# A Minibinder at a Tryptophan on a Nucleotidyltransferase Helix

A tryptophan stood out from the helical face of the target, a nucleotidyltransferase from unclassified Chloroflexota. A phenylalanine lay one turn along, with acidic side chains close by. The starting design was a helical minibinder of 82 residues. All complexes described here were modelled, and every binding outcome was a prediction drawn from those models rather than a measurement.

Target sequence: MKKEKIAESNLSLVQKFKQRLSAITGDVQIILFGSTARGDATEGSDIDICIIVPNLDRNIRDIILEIAWELSFEGGRVIAPVIVERKEIETGLLRFSPFFQTVTKEGIRV

Starting binder sequence: SREEILEVLERQLRRHPRKIERYVEKRAERMSEEEALKLVLRIMARVAVGGEDVSEIDRIIRENRDPLREIFRAAKEAARRQ

Computed backbone of the complex, before any changes:
């Protein structure tokens, strides 16, 4: 599969993820990053997404993981969510990490 | 970590036994049921901790095969009652 079609398919799957998650909780941000965002994803690549939630608890984490593995089975690609609490990015040390710098520079808001 | 991966797998097996069973049955069309369950558990774990730990995930699933199968069996039985 050509890289453009892989990126389009991966983005479509993430858009389905956002749609399902938004039906359950509304105040979340999803940022696609990694190889899909850079345009160099292959058929074996995971789909990396950063999910920013206002408050992180076990219930919201379980919901996100459920949606992720459901869509991973349906789409044939692994969705790998990184779940962060909004304050860790706004006022915490995570905003200075190489991870967050990558998400900020290369990420695609979904 | 091993505890984080096991905890996630156990919780998801208990929350969604009928849905997981359908995915296992689909895969079991082309392999043993035991191998199909391992692949489904691998996907669930990779989602939870990222794909970079595949060999560690496989080891944890292998080392905990019997407890995970029993949790799945019990969850399926409970779901059939209600």
């Amino acid at each position: 599969m050509k890289k453009e079609k892989i990126a389009e398919s991966n983005l479509s799957l993430v858009q389905k993820f956002k749609q399902r998650l938004s039906a359950i909780t509304g105040d979340v941000q999803i940022i696609l990053f990694g190889s899909t965002a850079r345009g160099d994803a292959t058929e074996g690549s995971d789909i990396d997404i950063c999910i920013i939630v206002p408050n992180l608890d076990r219930n919201i984490r379980d919901i996100i993981l459920e949606i992720a593995w459901e869509l991973s089975f349906e789409g044939g690609r692994v969705i790998a969510p990184v779940i962060v609490e909004r304050k860790e990015i706004e006022t915490g040390l995570l905003r200075f990490s190489p991870f967050f710098q990558t998400v900020t520079k290369e990420g695609i808001r979904v | 970590s091993r505890e984080e991966i096991l905890e996630v797998l156990e919780r998801q097996l208990r929350r969604h036994p009928r849905k997981i069973e359908r995915y296992v049955e689909k895969r079991a069309e082309r392999m043993s049921e035991e191998e199909a369950l391992k692949l489904v558990l691998r996907i669930m774990a990779r989602v939870a901790v990222g794909g970079e730990d595949v060999s560690e995930i496989d080891r944890i699933i292998r080392e905990n095969r019997d407890p995970l199968r029993e949790i799945f069996r019990a969850a399926k039985e409970a779901a059939r009652r209600q």

The tryptophan, W69, was surrounded by side chains from three binder helices and a loop. Binder helices 2 and 3 also met the target's F73, while helix 1 faced its R58 and D62. Each trial edited the working design, meaning the best design so far, and was judged against it.

## The aromatic patch and its rim

In trial 1, the R11N/Y23V/V40L variant looked like a far worse binder in the prediction. R11 on helix 1 had formed a salt bridge with the target's D62, Y23 on helix 2 had lain against its W69 and F73, and V40 on helix 3 had touched F73. The variant had no reliable modelled placement, and the blame could not be divided among its edits.

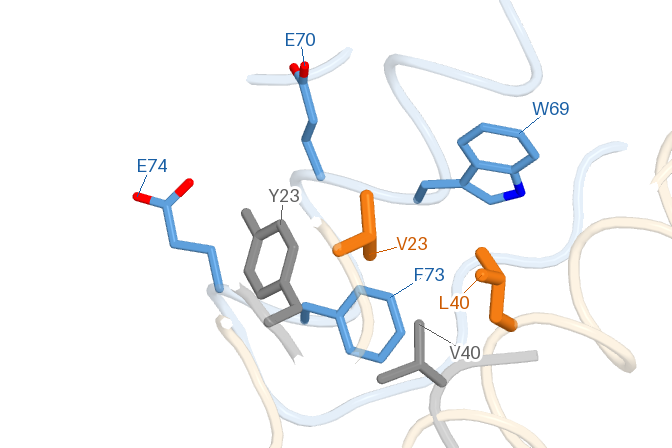
Y23V and V40L near the target's W69, E70 and F73, with old side chains in gray, new ones in orange and target residues in blue. Only one of the repeated predictions is pictured each time, with dashes for its possible hydrogen bonds; the text follows the consensus of the predictions, so the two can differ.

Trial 2 made Q12H/Y23E/V47A, and predicted affinity decreased. On helix 1, H12 preserved the glutamine's hydrogen bond to the target's W69 and added contact with E66. E23 kept F73 but left W69. On helix 3, A47 still met the target's A68 and W69 but no longer reached L65 or P81, and the binder's K19 lost its salt bridge to E66. Thinner nonpolar packing may have contributed, though no edit was isolated.

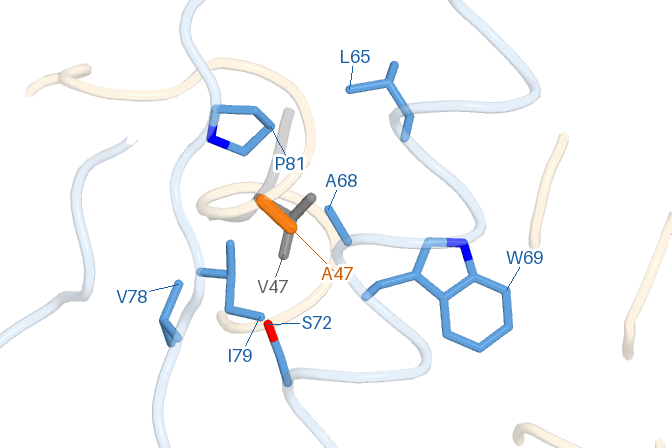
V47A among the target's L65, A68, W69 and P81.

After Q12R in trial 3, the binder was predicted to bind more loosely. The glutamine's hydrogen bond to the target's W69 disappeared, and the arginine only grazed D62 and L65. The binder's K19 and A48 also slipped from the target's E70 and L65, respectively. A positive charge near acidic residues apparently could not replace a well-placed neutral amide.

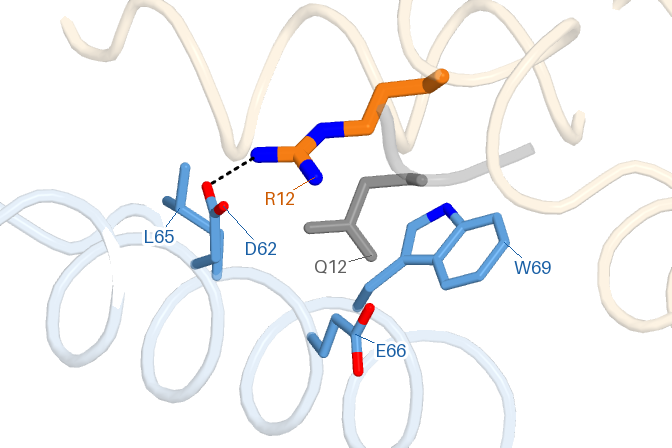
Q12R beside the target's D62, L65, E66 and W69.

With H16V in trial 4, predicted engagement with the target faded sharply. H16, in the loop after helix 1, had hydrogen-bonded to the target's E66 while resting against both E66 and W69. Valine offers neither a polar group nor a flat ring, which may explain why no convincing complex emerged.

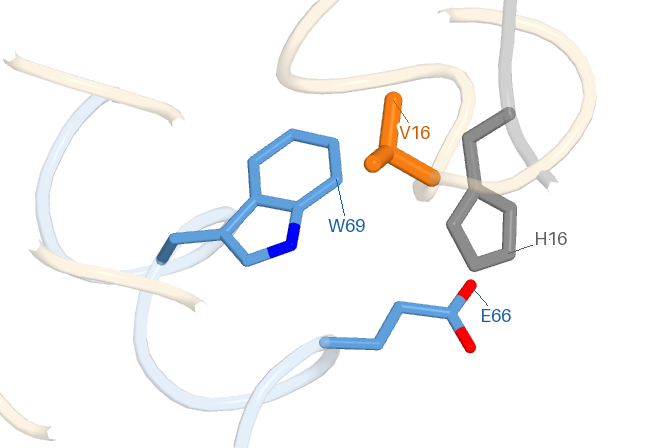
H16V laid onto the earlier design's pose, beside the target's E66 and W69.

## Helix 3 and the charged flanks

The V47M variant of trial 5 was modelled as a much poorer binder. The valine on helix 3 had nestled among the target's L65, A68, W69 and P81, whereas the variant's position on the target was uncertain. Methionine is also nonpolar, so its greater length and different shape were the likelier difficulty.

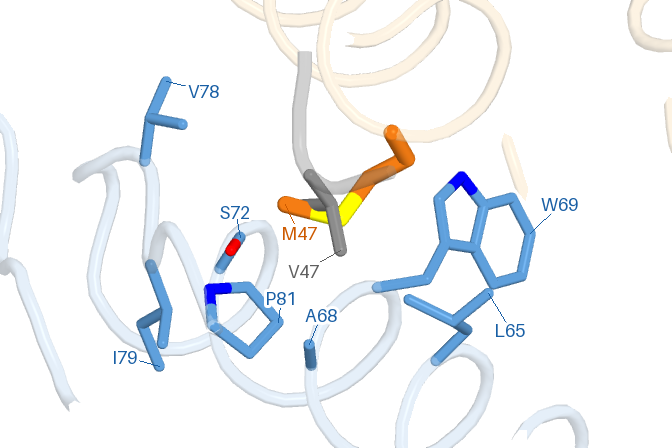
V47M among the target's L65, A68, W69 and P81.

Trial 6 combined R15K/I43F/V47M, and computed affinity fell steeply. R15 on helix 1 had leaned on the target's D62, I43 on helix 3 had met F73, and V47 had sat beside W69. No dependable arrangement was found. Since V47M alone had done comparable damage, the trial said little about lysine at 15 or phenylalanine at 43.

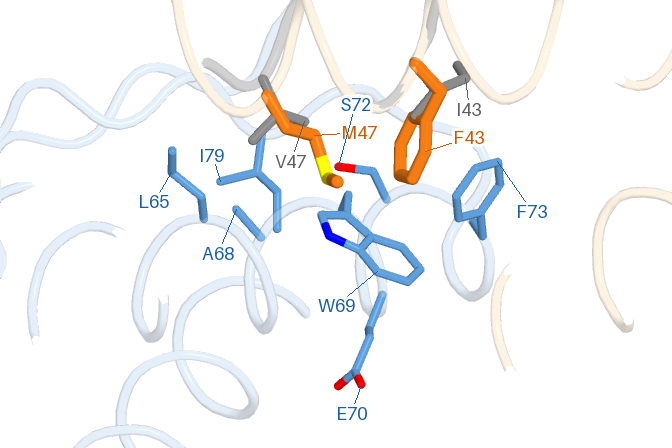
V47M and I43F laid onto the earlier design's pose, near the target's A68, W69 and F73.

After R15H in trial 7, the binder was expected to hold far more loosely. Arginine had reached from helix 1 to the target's D62, but histidine made no lasting contact, and the neighboring H16 lost its packing against the target's E66. Shorter and mostly uncharged, histidine probably suited this acidic flank poorly.

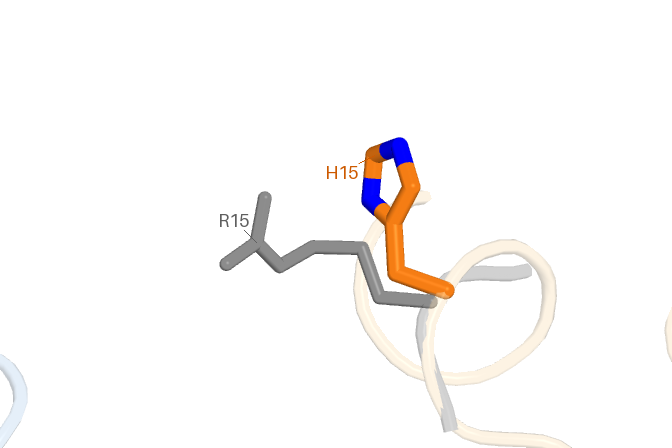
R15H, with the old binder laid onto the new pose and no target residue near enough to draw.

Trial 8 introduced R46N, and the variant's modelled engagement dropped greatly. The binder's R46, on helix 3, had formed a salt bridge with the target's D46 and lain against its V78. Asparagine lacks both the charge and the long aliphatic stem suited to those roles, a plausible reason why the variant found no settled placement.

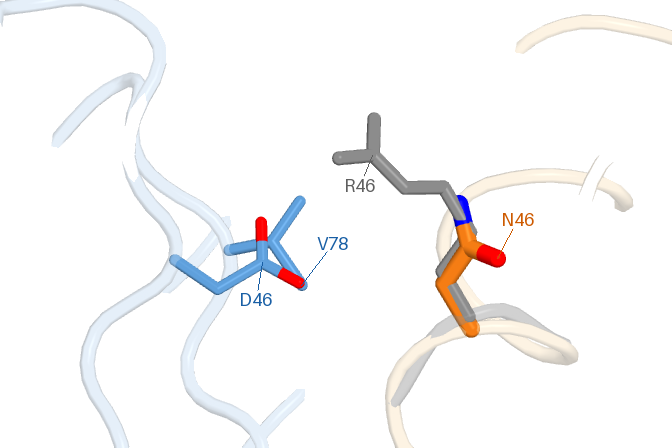
R46N laid onto the earlier design's pose, near the target's D46 and V78.

In trial 9, the I43P variant looked, by prediction, like a far weaker binder. I43 had touched the target's F73 from within helix 3, and the new complex could not be modelled with confidence. Proline cannot donate the backbone hydrogen bond that a helix needs, so the harm may have come from distorting the helix that also carried R46 and V47.

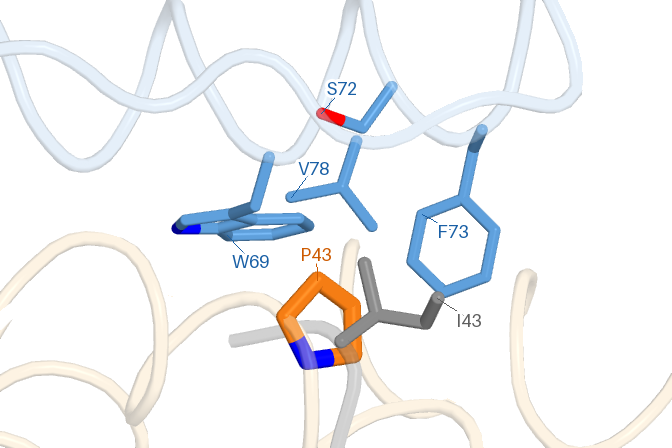
I43P near the target's W69, S72, F73 and V78.

Trial 10 made R11L on helix 1, and predicted affinity declined. The arginine had lain against the target's R58, despite their like charges, and paired with D62. Leucine merely brushed D62, and the binder's A48 lost touch with the target's L65. Any relief from repulsion seemed too small to repay the lost salt bridge.

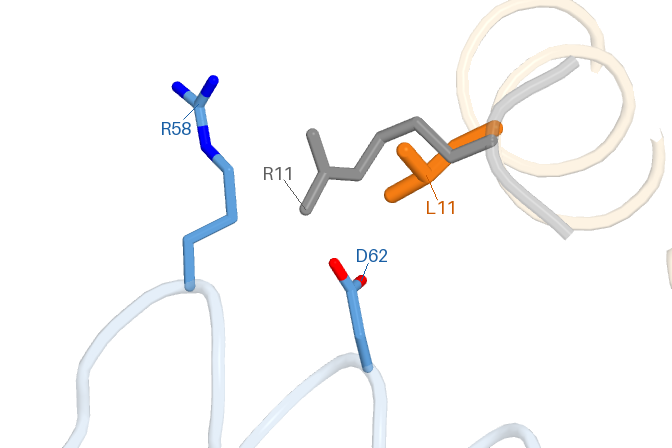
R11L beside the target's R58 and D62.

After Q12E in trial 11, the binder was predicted to bind much more weakly. The hydrogen bond from helix 1 to the target's W69 vanished, and the glutamate found no steady partner. The binder's R11 lost its salt bridge to D62, while H16 and K19 lost packing against the target's E66 and E70, respectively. Glutamate nearly matches glutamine in shape, so repulsion from the acidic face was the likely cause.

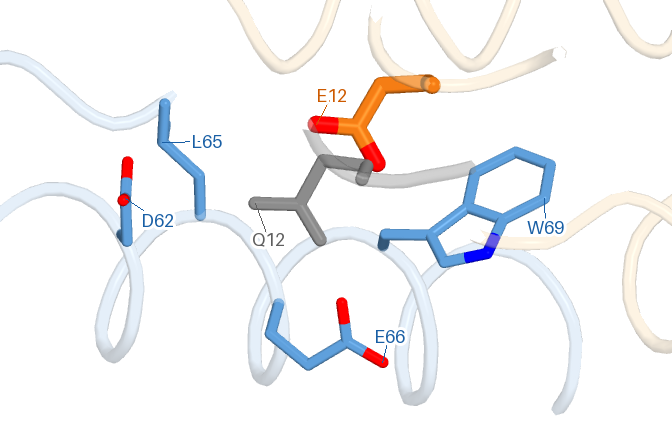
Q12E beside the target's D62, L65, E66 and W69.

## The nonpolar center and its borders

With Y23L in trial 12, computed engagement with the target intensified. From helix 2, leucine touched the target's W69 and F73 just as tyrosine had. The contacts therefore did not explain the gain, although they showed that an aromatic ring was unnecessary here. Y23L entered the working design.

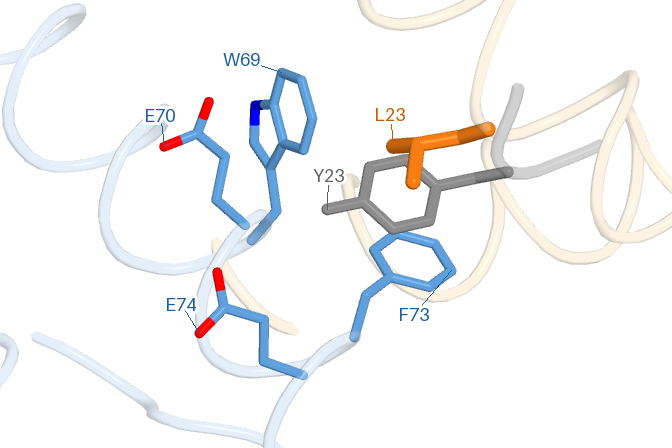
Y23L beside the target's W69, E70 and F73.

The G50P variant of trial 13 appeared in the models to be neither a better nor a worse binder. In the loop after helix 3, glycine had only skimmed the target's D46 and A80, while proline settled against A80. The loop evidently accommodated the rigid ring, but the added contact brought no clear benefit, and the working design kept glycine.

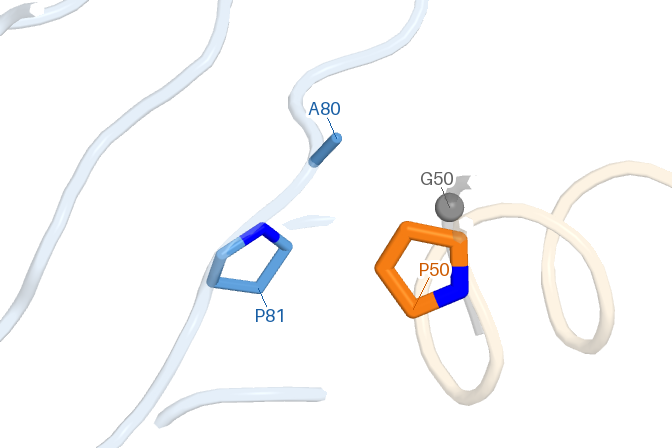
G50P beside the target's A80 and P81.

Trial 14 made M44L on helix 3, and expected affinity decreased greatly. Both side chains touched the target's W69, but helix 1 suffered: V8 left the target's L65, R11 left R58, and Q12 lost a hydrogen bond that the working design made to the backbone of D62. Branched leucine may have fitted the tryptophan differently from flexible methionine, shifting the binder as a whole.

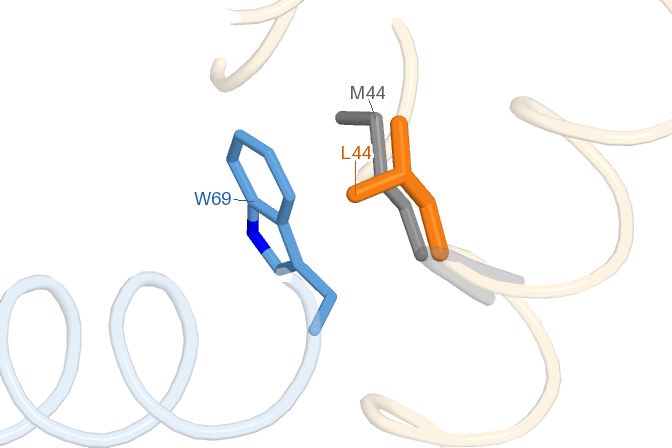
M44L against the target's W69.

After R11Y in trial 15, the binder was modelled as binding far more loosely. Tyrosine touched and hydrogen-bonded to the target's D62, replacing the salt bridge and removing a positive charge from near R58 and R61. Elsewhere on helix 1, V8 lost the target's L65 and Q12 lost the D62 backbone. As with leucine, a neutral side chain seemed unable to stand in for the ion pair.

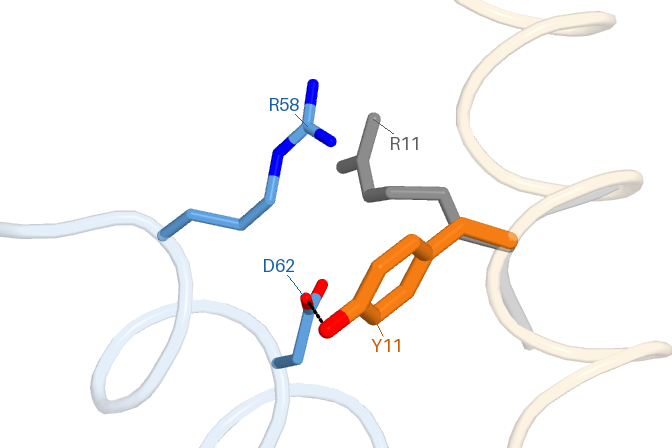
R11Y beside the target's R58 and D62.

With I20N in trial 16, predicted engagement weakened drastically. I20 on helix 2 had pressed against the target's W69, and the variant gave no trustworthy pose. Asparagine probably removed nonpolar cover from the ring and placed an amide where it had few hydrogen-bonding partners.

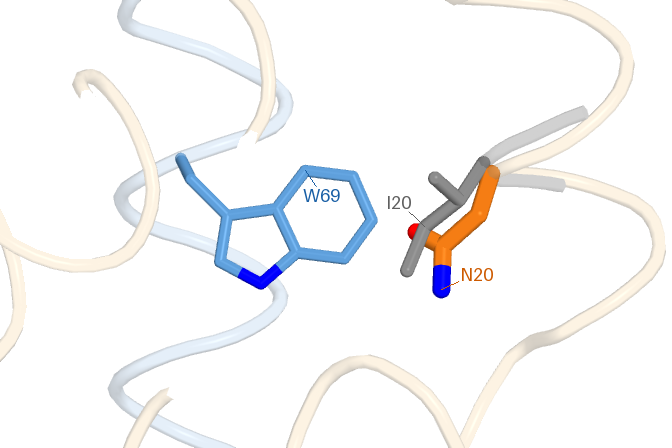
I20N laid onto the earlier design's pose, beside the target's W69.

In trial 17, the R27Y/I43L/V47L variant was predicted to be a far worse binder. R27 on helix 2 and I43 on helix 3 had flanked the target's F73, while V47 had met A68 and W69. No secure placement was obtained. Crowding at position 47 would agree with the methionine result, but these edits were not tested separately.

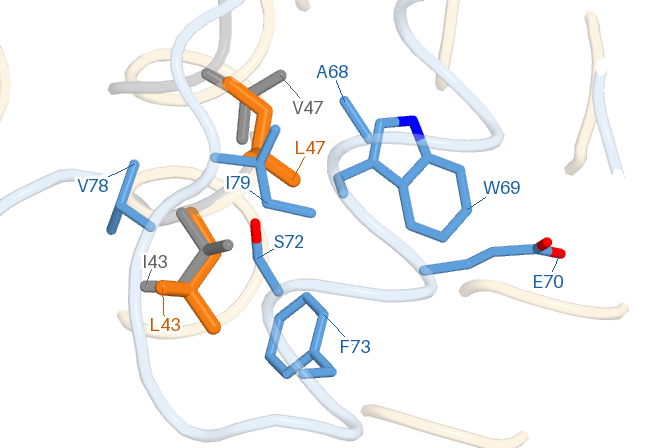
V47L and I43L laid onto the earlier design's pose, near the target's A68, W69 and F73.

## The surroundings of F73

Trial 18 made L23E on helix 2, and predicted affinity increased. Glutamate kept contact with the target's F73 but gave up W69, and the binder's A48 lost L65. These contacts offered no explanation for the improvement, which was carried forward. The same glutamate had appeared in the poorer variant of trial 2, suggesting that its companion edits had been the burden there.

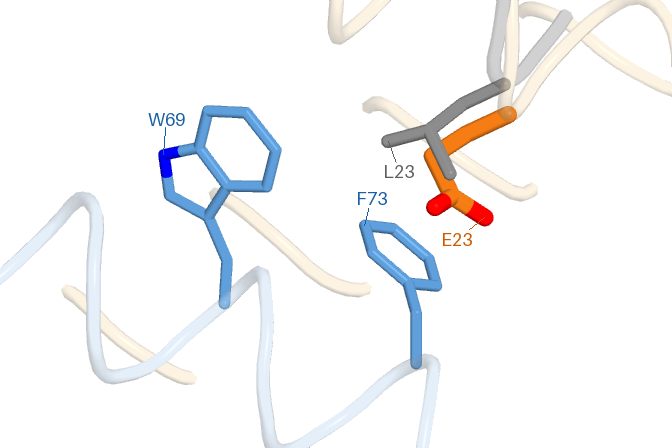
L23E beside the target's W69 and F73.

After E23H/I43T/G50P in trial 19, the binder was expected to bind more tightly. H23 stayed against the target's F73 and added a hydrogen bond to E70, an acid better matched by histidine than by glutamate. T43 on helix 3 retained the isoleucine's contact with F73, and P50 in the loop rested on A80.

Elsewhere, the binder's E7 gained a salt bridge to the target's R58 and A48 regained L65, while H16 lost its hydrogen bond to E66 and K19 its salt bridge to E70. G50P alone had made little difference earlier, but no single edit could be credited here. All three were kept.

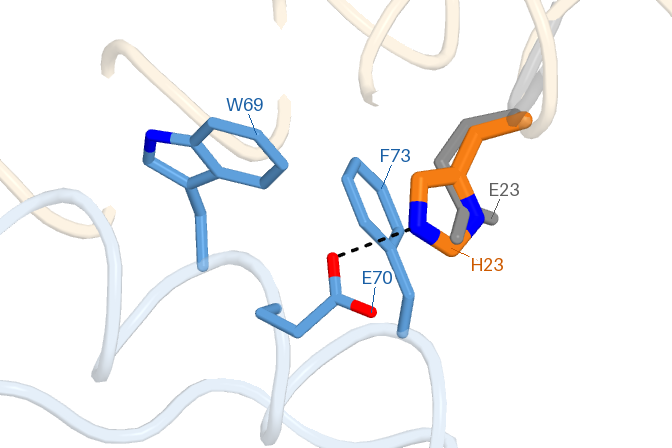
E23H beside the target's W69, E70 and F73.

## The assembled interface

The variant from trial 19 was the best overall. It differed from the start by Y23H/I43T/G50P, had a confidently modelled interface, and was predicted to bind far better than the starting design.

Final binder sequence: SREEILEVLERQLRRHPRKIERHVEKRAERMSEEEALKLVLRTMARVAVPGEDVSEIDRIIRENRDPLREIFRAAKEAARRQ

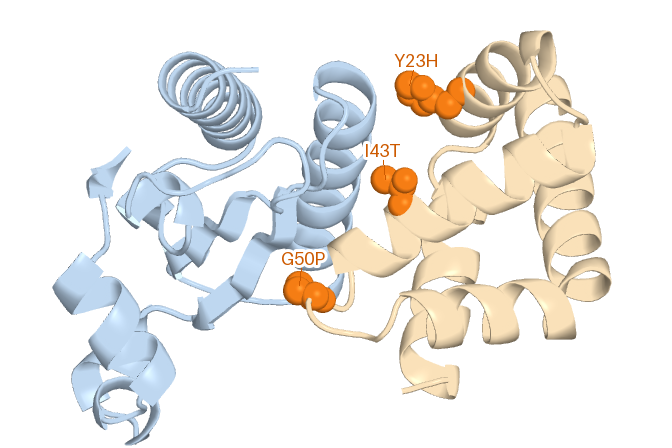
The final complex, with the target in pale blue, the binder in pale orange and side chains that differ from the start as orange spheres.

## What the target wants

The predictions favored close-fitting nonpolar cover around the target's W69, supplied by the binder's I20, M44 and V47. A polar residue at 20, or even a modest reshaping such as M44L or V47M, was strongly disfavored. At the rim of the tryptophan, they favored a neutral, hydrogen-bonding glutamine at binder position 12 over either charge, and histidine over valine at 16.

On the flanks, the models preferred long, positive side chains: the binder's R11 and R15 for the target's D62, and its R46 for the target's D46. Neutral replacements at each were predicted to weaken binding, even where they removed a nearby like charge. The binder's K19 paired with the target's E66, and its E4 and E7 with R61 and R58, though these positions were never edited.

There was more latitude around the target's F73. At binder position 23, the predictions favored leucine over tyrosine and glutamate over leucine, while the best design used a histidine that also reached E70. Threonine was accommodated at 43 in that design. Proline was best avoided there, within the helix, but was tolerated in the loop at 50.